# Nanobody mutations against the phosphocarrier protein HPr

The target is the phosphocarrier protein HPr from Mycoplasmatota: MKDLTVTIIDPIGLHARPASFVASEASKYKSEILLTHNKIGRSGNLKSIMNILTLGIKKNDSITIKFNGEDESEALEGVKKSLIDNNIIEG

The starting binder is this nanobody, numbered sequentially: QLQLVESGGGLVQAGGSMRLSCAASGSISSVAMGWHRQAPGKQRELVAAIYGTRIEYDDSVKGRFTISRDNTKNTVYLQMNSLKVEDTAVYYCARVDTRGGELSLYWGQGTQVTVSS

All structures and binding effects described here are computed rather than measured.

## Glu56Gln/Thr98Leu

The starting design is the first template. Its CDR2 Glu56 hydrogen-bonds to HPr Ser48 and the backbone of Ile49 and Met50, while its CDR3 Thr98 rests against HPr His15 and Ala16. How does Glu56Gln/Thr98Leu affect binding?

Result: Very unfavourably, by prediction. The mutant has no reliable placement on HPr. Neutral glutamine may accept backbone hydrogen bonds less well than glutamate, though either mutation could be responsible.

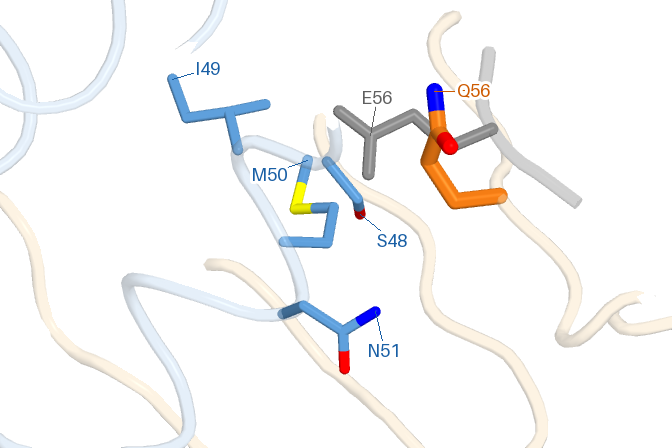
Glu56Gln beside HPr Ser48, Ile49 and Met50, with the old side chain gray, the new one orange and target residues blue. Each close-up shows one of several predicted models, with close polar atoms joined by dashes; some don't hold up in repeat predictions, and the text doesn't count them.

## Ala32Ile/Glu56Gln

Binder Ala32, in CDR1, grazes HPr Met50, and Glu56 bonds to HPr residues 48 to 50. Is binding weaker or stronger with Ala32Ile/Glu56Gln?

Result: Predicted binding is much weaker, and the binder's position is uncertain. Suspicion falls on Glu56Gln, shared with the previous mutant.

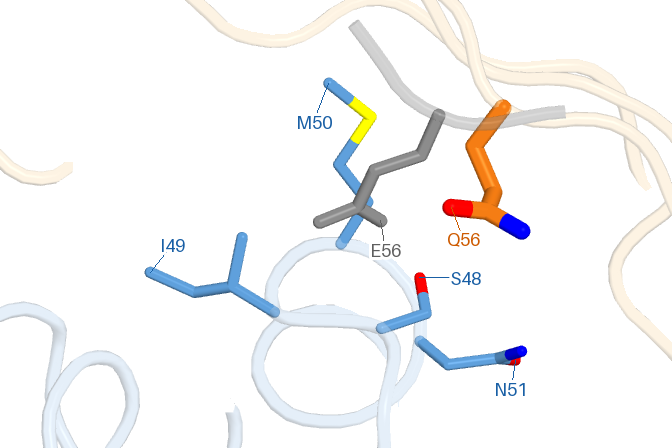
Glu56Gln near HPr Ser48, Ile49, Met50 and Asn51.

## Met33Trp/Leu103Tyr

CDR1 Met33 brushes HPr Met50, and CDR3 Leu103 lightly contacts HPr Ile12 and Leu53. Can Met33Trp/Leu103Tyr be regarded as beneficial?

Result: No, it is predicted to be detrimental. No dependable complex emerges, and the faint original contacts do not explain the loss.

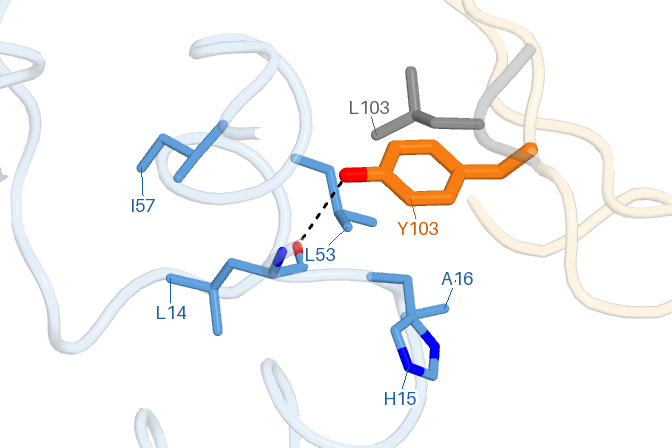
Leu103Tyr with HPr His15, Leu53 and Ile57.

## Gly101Leu

CDR3 Gly101 only just reaches HPr Ile12. Would the Gly101Leu mutant bind less well than the template?

Result: No, it is expected to bind about as well, and the template stays. Leucine merely skims HPr Pro11 and Ile12, probably burying too little surface to matter.

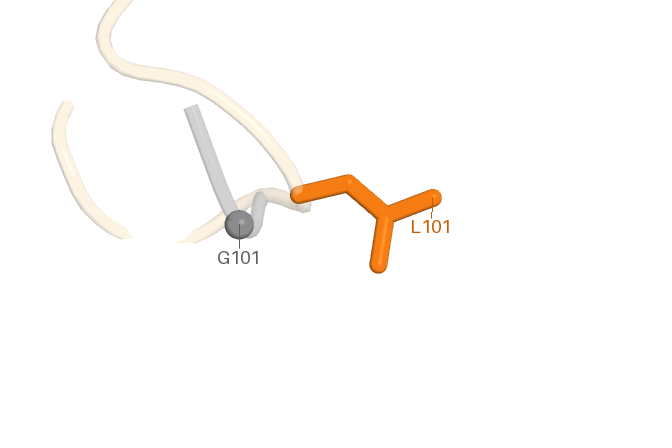
Gly101Leu, with the old binder laid onto the new pose and no HPr residue close enough to draw.

## Val96Tyr/Leu103Ile

In CDR3, Val96 lies against HPr Met50 and Leu53, while Leu103 grazes HPr Ile12 and Leu53. What effect does Val96Tyr/Leu103Ile have?

Result: Modelled binding suffers greatly, leaving no trustworthy pose. Tyrosine may be too bulky beside the HPr helix, but the leucine replacement could also contribute.

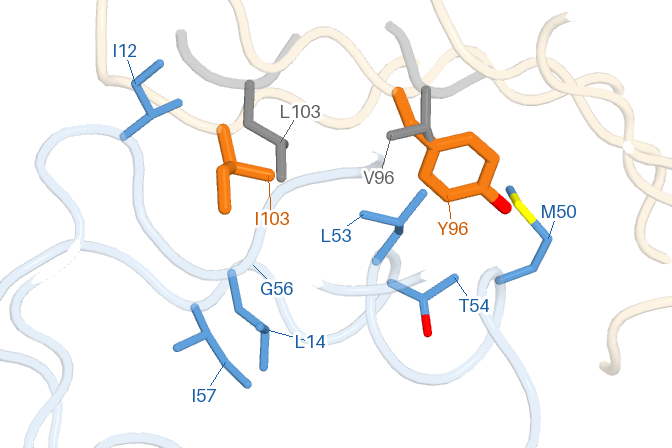
Val96Tyr/Leu103Ile with HPr Ile12, Met50, Leu53 and Thr54.

## Ala49Ile/Glu56Leu

In CDR2, Ala49 contacts HPr Met50, and Glu56 hydrogen-bonds to HPr Ser48 and the adjoining backbone. Does Ala49Ile/Glu56Leu weaken or strengthen binding?

Result: It sharply weakens predicted binding, and the contacts cannot be assigned. Leucine cannot form glutamate's side-chain hydrogen bonds, and isoleucine may crowd HPr Met50.

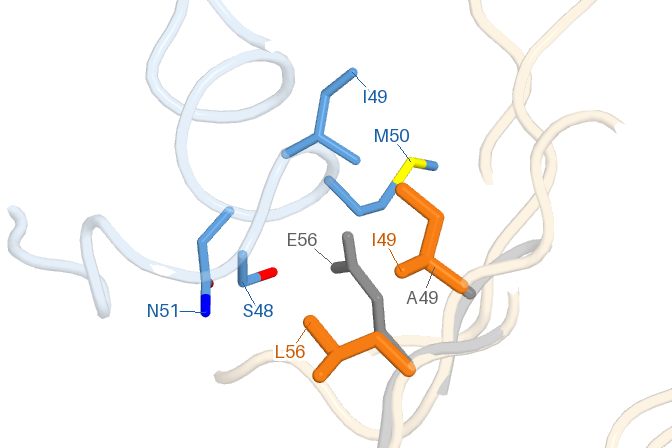
Ala49Ile/Glu56Leu laid onto the template's pose, near HPr Ser48, Ile49 and Met50.

## Thr98Asn/Gly101Lys

Binder Thr98 meets HPr His15 and Ala16, and binder Gly101 brushes HPr Ile12. Does Thr98Asn/Gly101Lys help engage the target?

Result: No, computed binding declines. With no convincing model of the complex, the cause remains unclear.

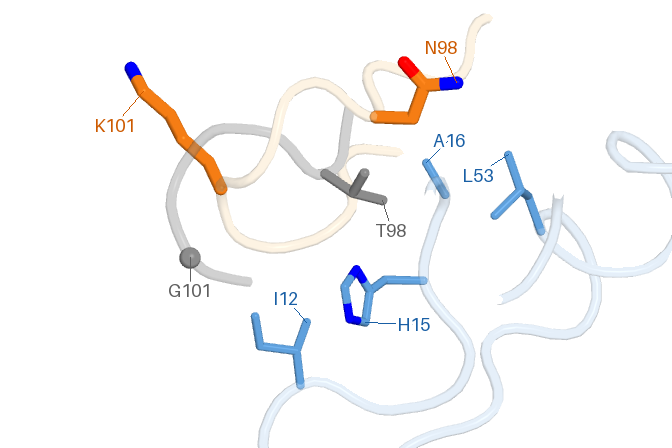
Thr98Asn/Gly101Lys with HPr Ile12, His15, Ala16 and Leu53.

## Val96Leu/Glu102Lys

CDR3 Val96 rests on HPr Met50 and Leu53, while Glu102 in the same loop scarcely reaches HPr Ile12. Would Val96Leu/Glu102Lys bind less well than the template?

Result: Yes, far less well by prediction, with no reliable orientation. Valine's space may be tight even for leucine, although the charge reversal at 102 is another possible cause.

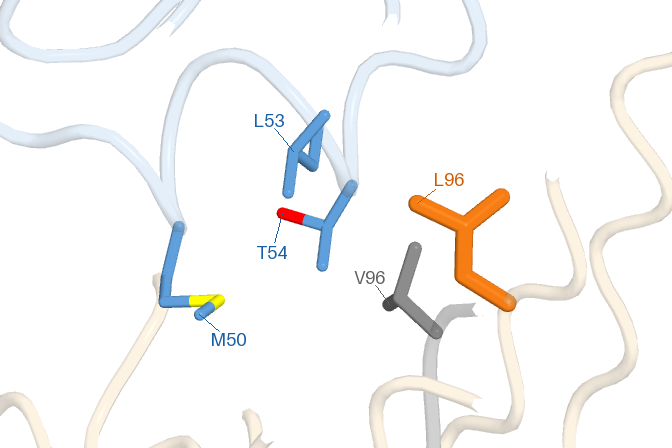
Val96Leu beside HPr Met50, Leu53 and Thr54.

## Ala32Val/Thr98Asp

Binder Ala32 makes marginal contact with HPr Met50, and binder Thr98 sits against HPr His15 and Ala16. How is binding affected by Ala32Val/Thr98Asp?

Result: Favourably: predicted binding improves, and this mutant becomes the template. Val32 nestles against HPr Met50 and Leu53. Asp98 hydrogen-bonds to HPr His15 and the backbone of Ala16, at the start of a helix, where a carboxylate is often welcome. Binder Tyr51 gains contact with HPr Ser20, and binder Arg54 with HPr Ala23 and Ser24, while framework contacts with HPr Asn51 and Thr54 disappear. Either mutation could supply the gain.

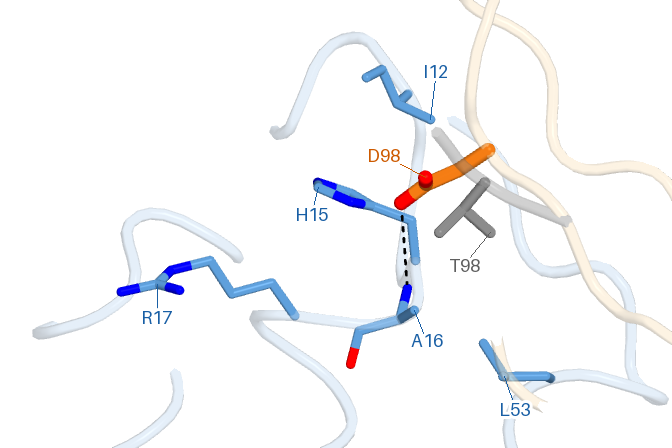
Thr98Asp with HPr His15, Ala16 and Arg17.

## Arg54Lys

CDR2 Arg54 now touches HPr Ala23 and hydrogen-bonds to HPr Ser24 and the Lys47 backbone. Is the Arg54Lys mutant a weaker or stronger binder?

Result: Weaker, as modelled. Lysine trades these contacts for a hydrogen bond to HPr Ser20. Since the charge is retained, arginine's reach and broad, flat tip probably account for the difference.

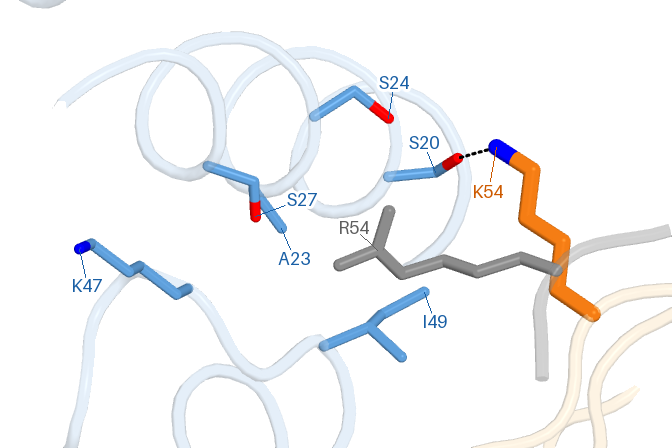
Arg54Lys with HPr Ser20, Ala23, Ser24 and Lys47.

## Tyr51Lys/Val96Phe

CDR2 Tyr51 covers HPr Ala16, Arg17, Ser20 and Ile49, and binder Val96 meets HPr Met50 and Leu53. Is Tyr51Lys/Val96Phe beneficial?

Result: No, it is predicted to be highly detrimental, with no credible pose. Lysine removes a ring and may be repelled by HPr Arg17, while phenylalanine may overfill position 96.

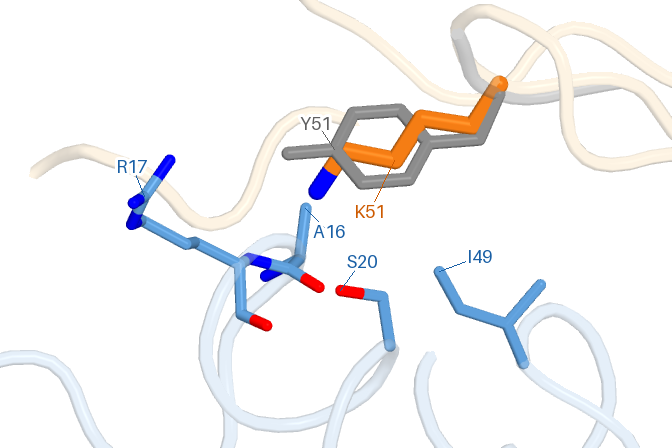
Tyr51Lys laid onto the template's pose, near HPr Ala16, Arg17, Ser20 and Ile49.

## Gly34Phe/Asp98Tyr

CDR1 Gly34 grazes HPr Met50, and binder Asp98 bonds to HPr His15 and the Ala16 backbone. Would Gly34Phe/Asp98Tyr bind less well than the template?

Result: Yes, it is expected to bind much less well, and its placement is uncertain. Phenylalanine may collide with HPr Met50, though the effects of the two rings cannot be separated.

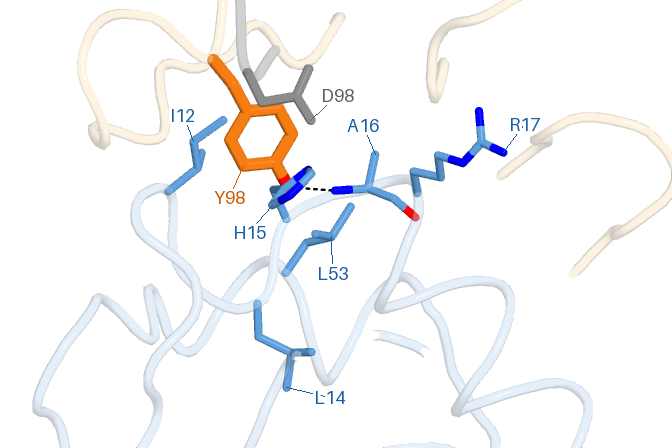
Asp98Tyr with HPr Ile12, His15, Ala16 and Leu53.

## Tyr51Trp/Glu56Ser

Binder Tyr51 lies across HPr Ala16, Arg17, Ser20 and Ile49, and binder Glu56 bonds to HPr Ser48 and the Ile49 backbone. What does Tyr51Trp/Glu56Ser do to binding?

Result: Predicted binding suffers badly, and no clear interface emerges. Serine is probably too short to replace glutamate, and tryptophan may fit poorly in tyrosine's place.

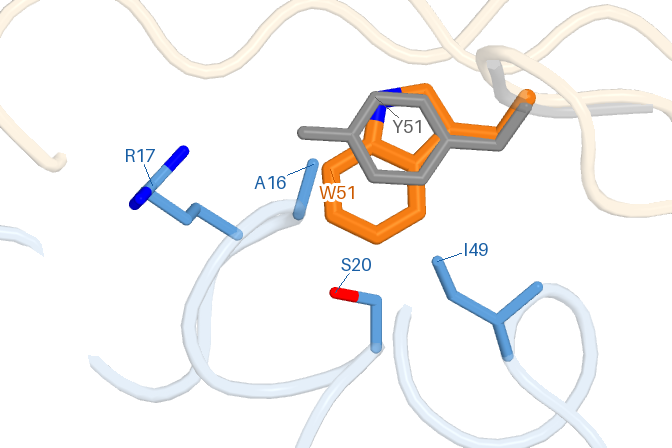
Tyr51Trp laid onto the template's pose, with HPr Ala16, Arg17, Ser20 and Ile49.

## Gly34Thr/Arg54Tyr

Binder Gly34 hardly contacts HPr Met50, while binder Arg54 engages HPr Ala23, Ser24 and the Lys47 backbone. Is binding weaker or stronger with Gly34Thr/Arg54Tyr?

Result: Stronger by prediction, so both mutations enter the template. Thr34 presses against HPr Met50. Tyr54 spreads over HPr Ser20, Ala23 and Ile49 and hydrogen-bonds to the backbone of Lys47 and Ile49. The binder shifts: its Asp98 reaches HPr Leu53, its Val32 leaves HPr Met50 and Leu53, and its framework His36 also leaves Met50. Threonine plausibly fills a small gap while tyrosine combines packing with polar bonding, but neither is tested alone.

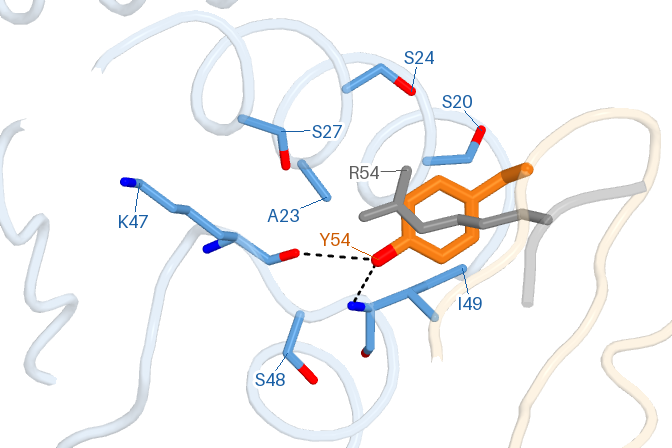
Arg54Tyr with HPr Ser20, Ala23, Lys47 and Ile49.

## Thr34Ser/Tyr51Leu

Binder Thr34 touches HPr Met50, and binder Tyr51 spans HPr Ala16, Arg17, Ser20 and Ile49. Can Thr34Ser/Tyr51Leu be counted as helpful?

Result: No, it harms modelled binding. Ser34 makes no lasting contact and Leu51 retains only HPr Ala16, although binder Ala49 picks up HPr Met50. The smaller side chains probably leave gaps.

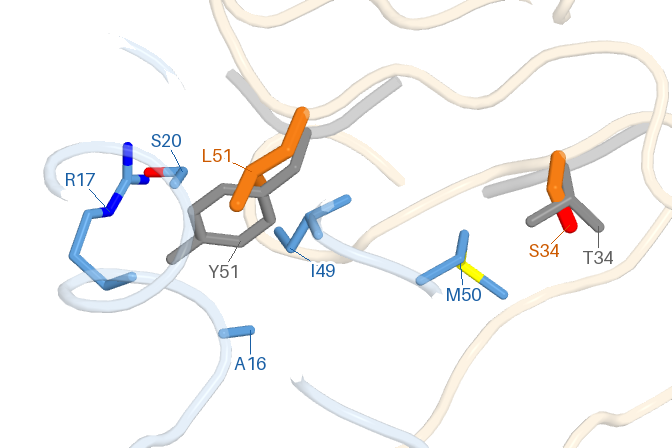
Thr34Ser/Tyr51Leu with HPr Ala16, Arg17, Ser20, Ile49 and Met50.

## Asp98Trp

Binder Asp98 now bonds to the HPr Ala16 backbone and leans on HPr Leu53. Would Asp98Trp bind less well than the template?

Result: No, it is predicted to bind better and becomes the template. Trp98 settles among HPr Ile12, His15, Leu53, Gly56 and Ile57 and hydrogen-bonds to the Leu53 backbone. Covering this largely nonpolar patch, with an indole that can also donate a hydrogen bond, apparently outweighs losing aspartate's bond.

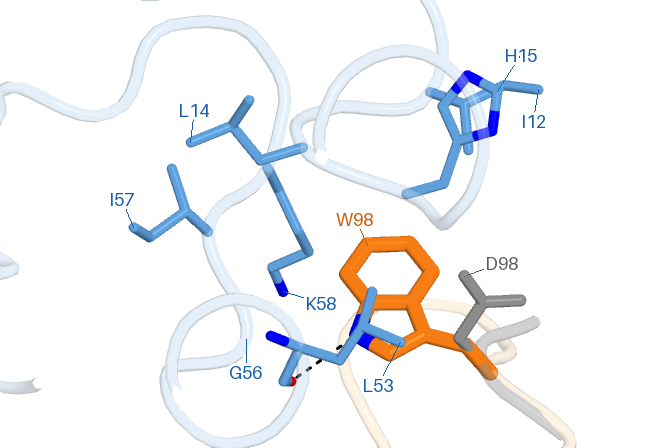
Asp98Trp among HPr Ile12, His15, Leu53, Gly56 and Ile57.

## Trp98Thr

Binder Trp98 bridges HPr Leu53 and the loops carrying Ile12 and Ile57. What is the effect of Trp98Thr, which restores the starting residue?

Result: Unfavourable: computed binding drops. Threonine keeps only the packing against HPr Leu53, and a contact between binder Ala49 and HPr Met50 does not compensate. The small side chain seems unable to span the patch.

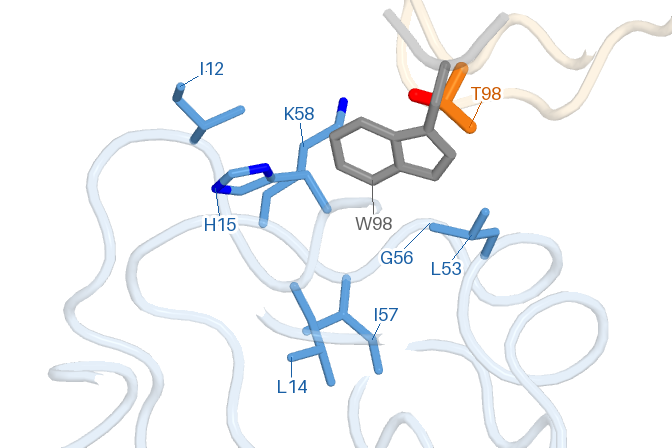
Trp98Thr among HPr Ile12, His15, Leu53, Gly56 and Ile57.

## Val96Tyr/Leu103Ile with Trp98

In the present template, Val96 contacts HPr Met50, and Leu103 rests on HPr Leu53 and Thr54. Does Val96Tyr/Leu103Ile give weaker or stronger binding here?

Result: Much weaker, by prediction. Tyr96 still touches HPr Met50, as binder Ala49 now does, but Ile103 loses HPr Thr54 and Trp98 loses its bond to the HPr Leu53 backbone. The pair may disturb how CDR3 sits.

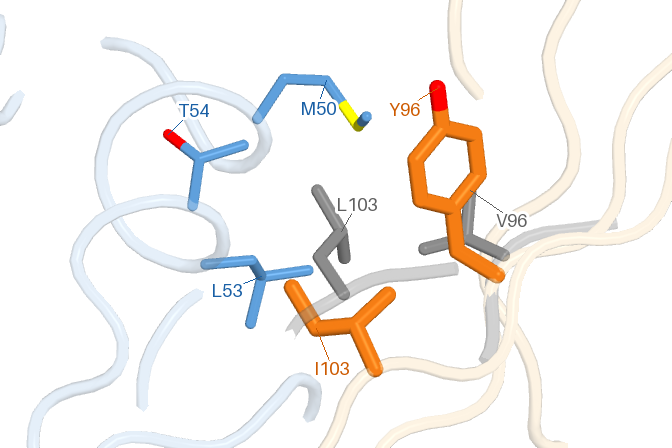
Val96Tyr/Leu103Ile beside HPr Met50, Leu53 and Thr54.

## Which design ranks highest?

The best design carries Ala32Val/Gly34Thr/Arg54Tyr/Thr98Trp. It is predicted to bind far better than the start, with a confidently modelled interface.

Its sequence is: QLQLVESGGGLVQAGGSMRLSCAASGSISSVVMTWHRQAPGKQRELVAAIYGTYIEYDDSVKGRFTISRDNTKNTVYLQMNSLKVEDTAVYYCARVDWRGGELSLYWGQGTQVTVSS

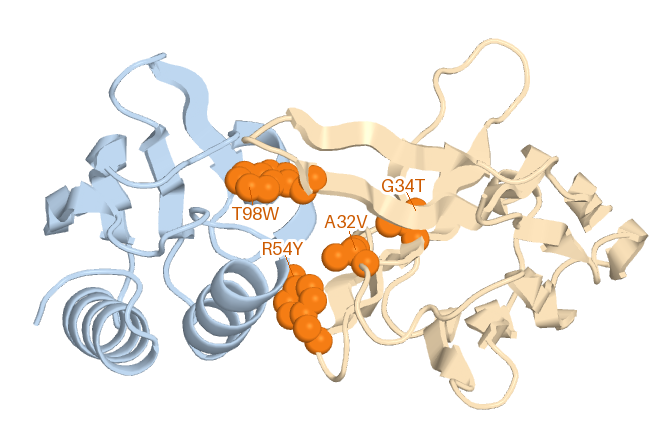
The final complex, with HPr pale blue, the binder pale orange and side chains that differ from the start as orange spheres.

## What does HPr want from a binder?

The predictions favour aromatic side chains at three binder positions. Trp98, supported by single mutations, covers the patch around HPr Ile12, Leu53 and Ile57. Tyr51 and Tyr54, supported by paired mutations, cover HPr Ile49 and the helix around Ser20. Between them and the HPr Met50 contacts, the Ser48 region appears to need a hydrogen-bond acceptor such as binder Glu56.

Around HPr Met50, the models favour modest side chains: binder Thr34, Val96 and framework Leu46, with Leu103 against neighbouring HPr Leu53 and Thr54.

They argue against replacing Glu56 or Tyr51, enlarging Val96, or placing a large ring at 34, although each of these changes comes with a second mutation. Lysine in place of arginine at 54 and threonine in place of tryptophan at 98 each weaken predicted binding on their own.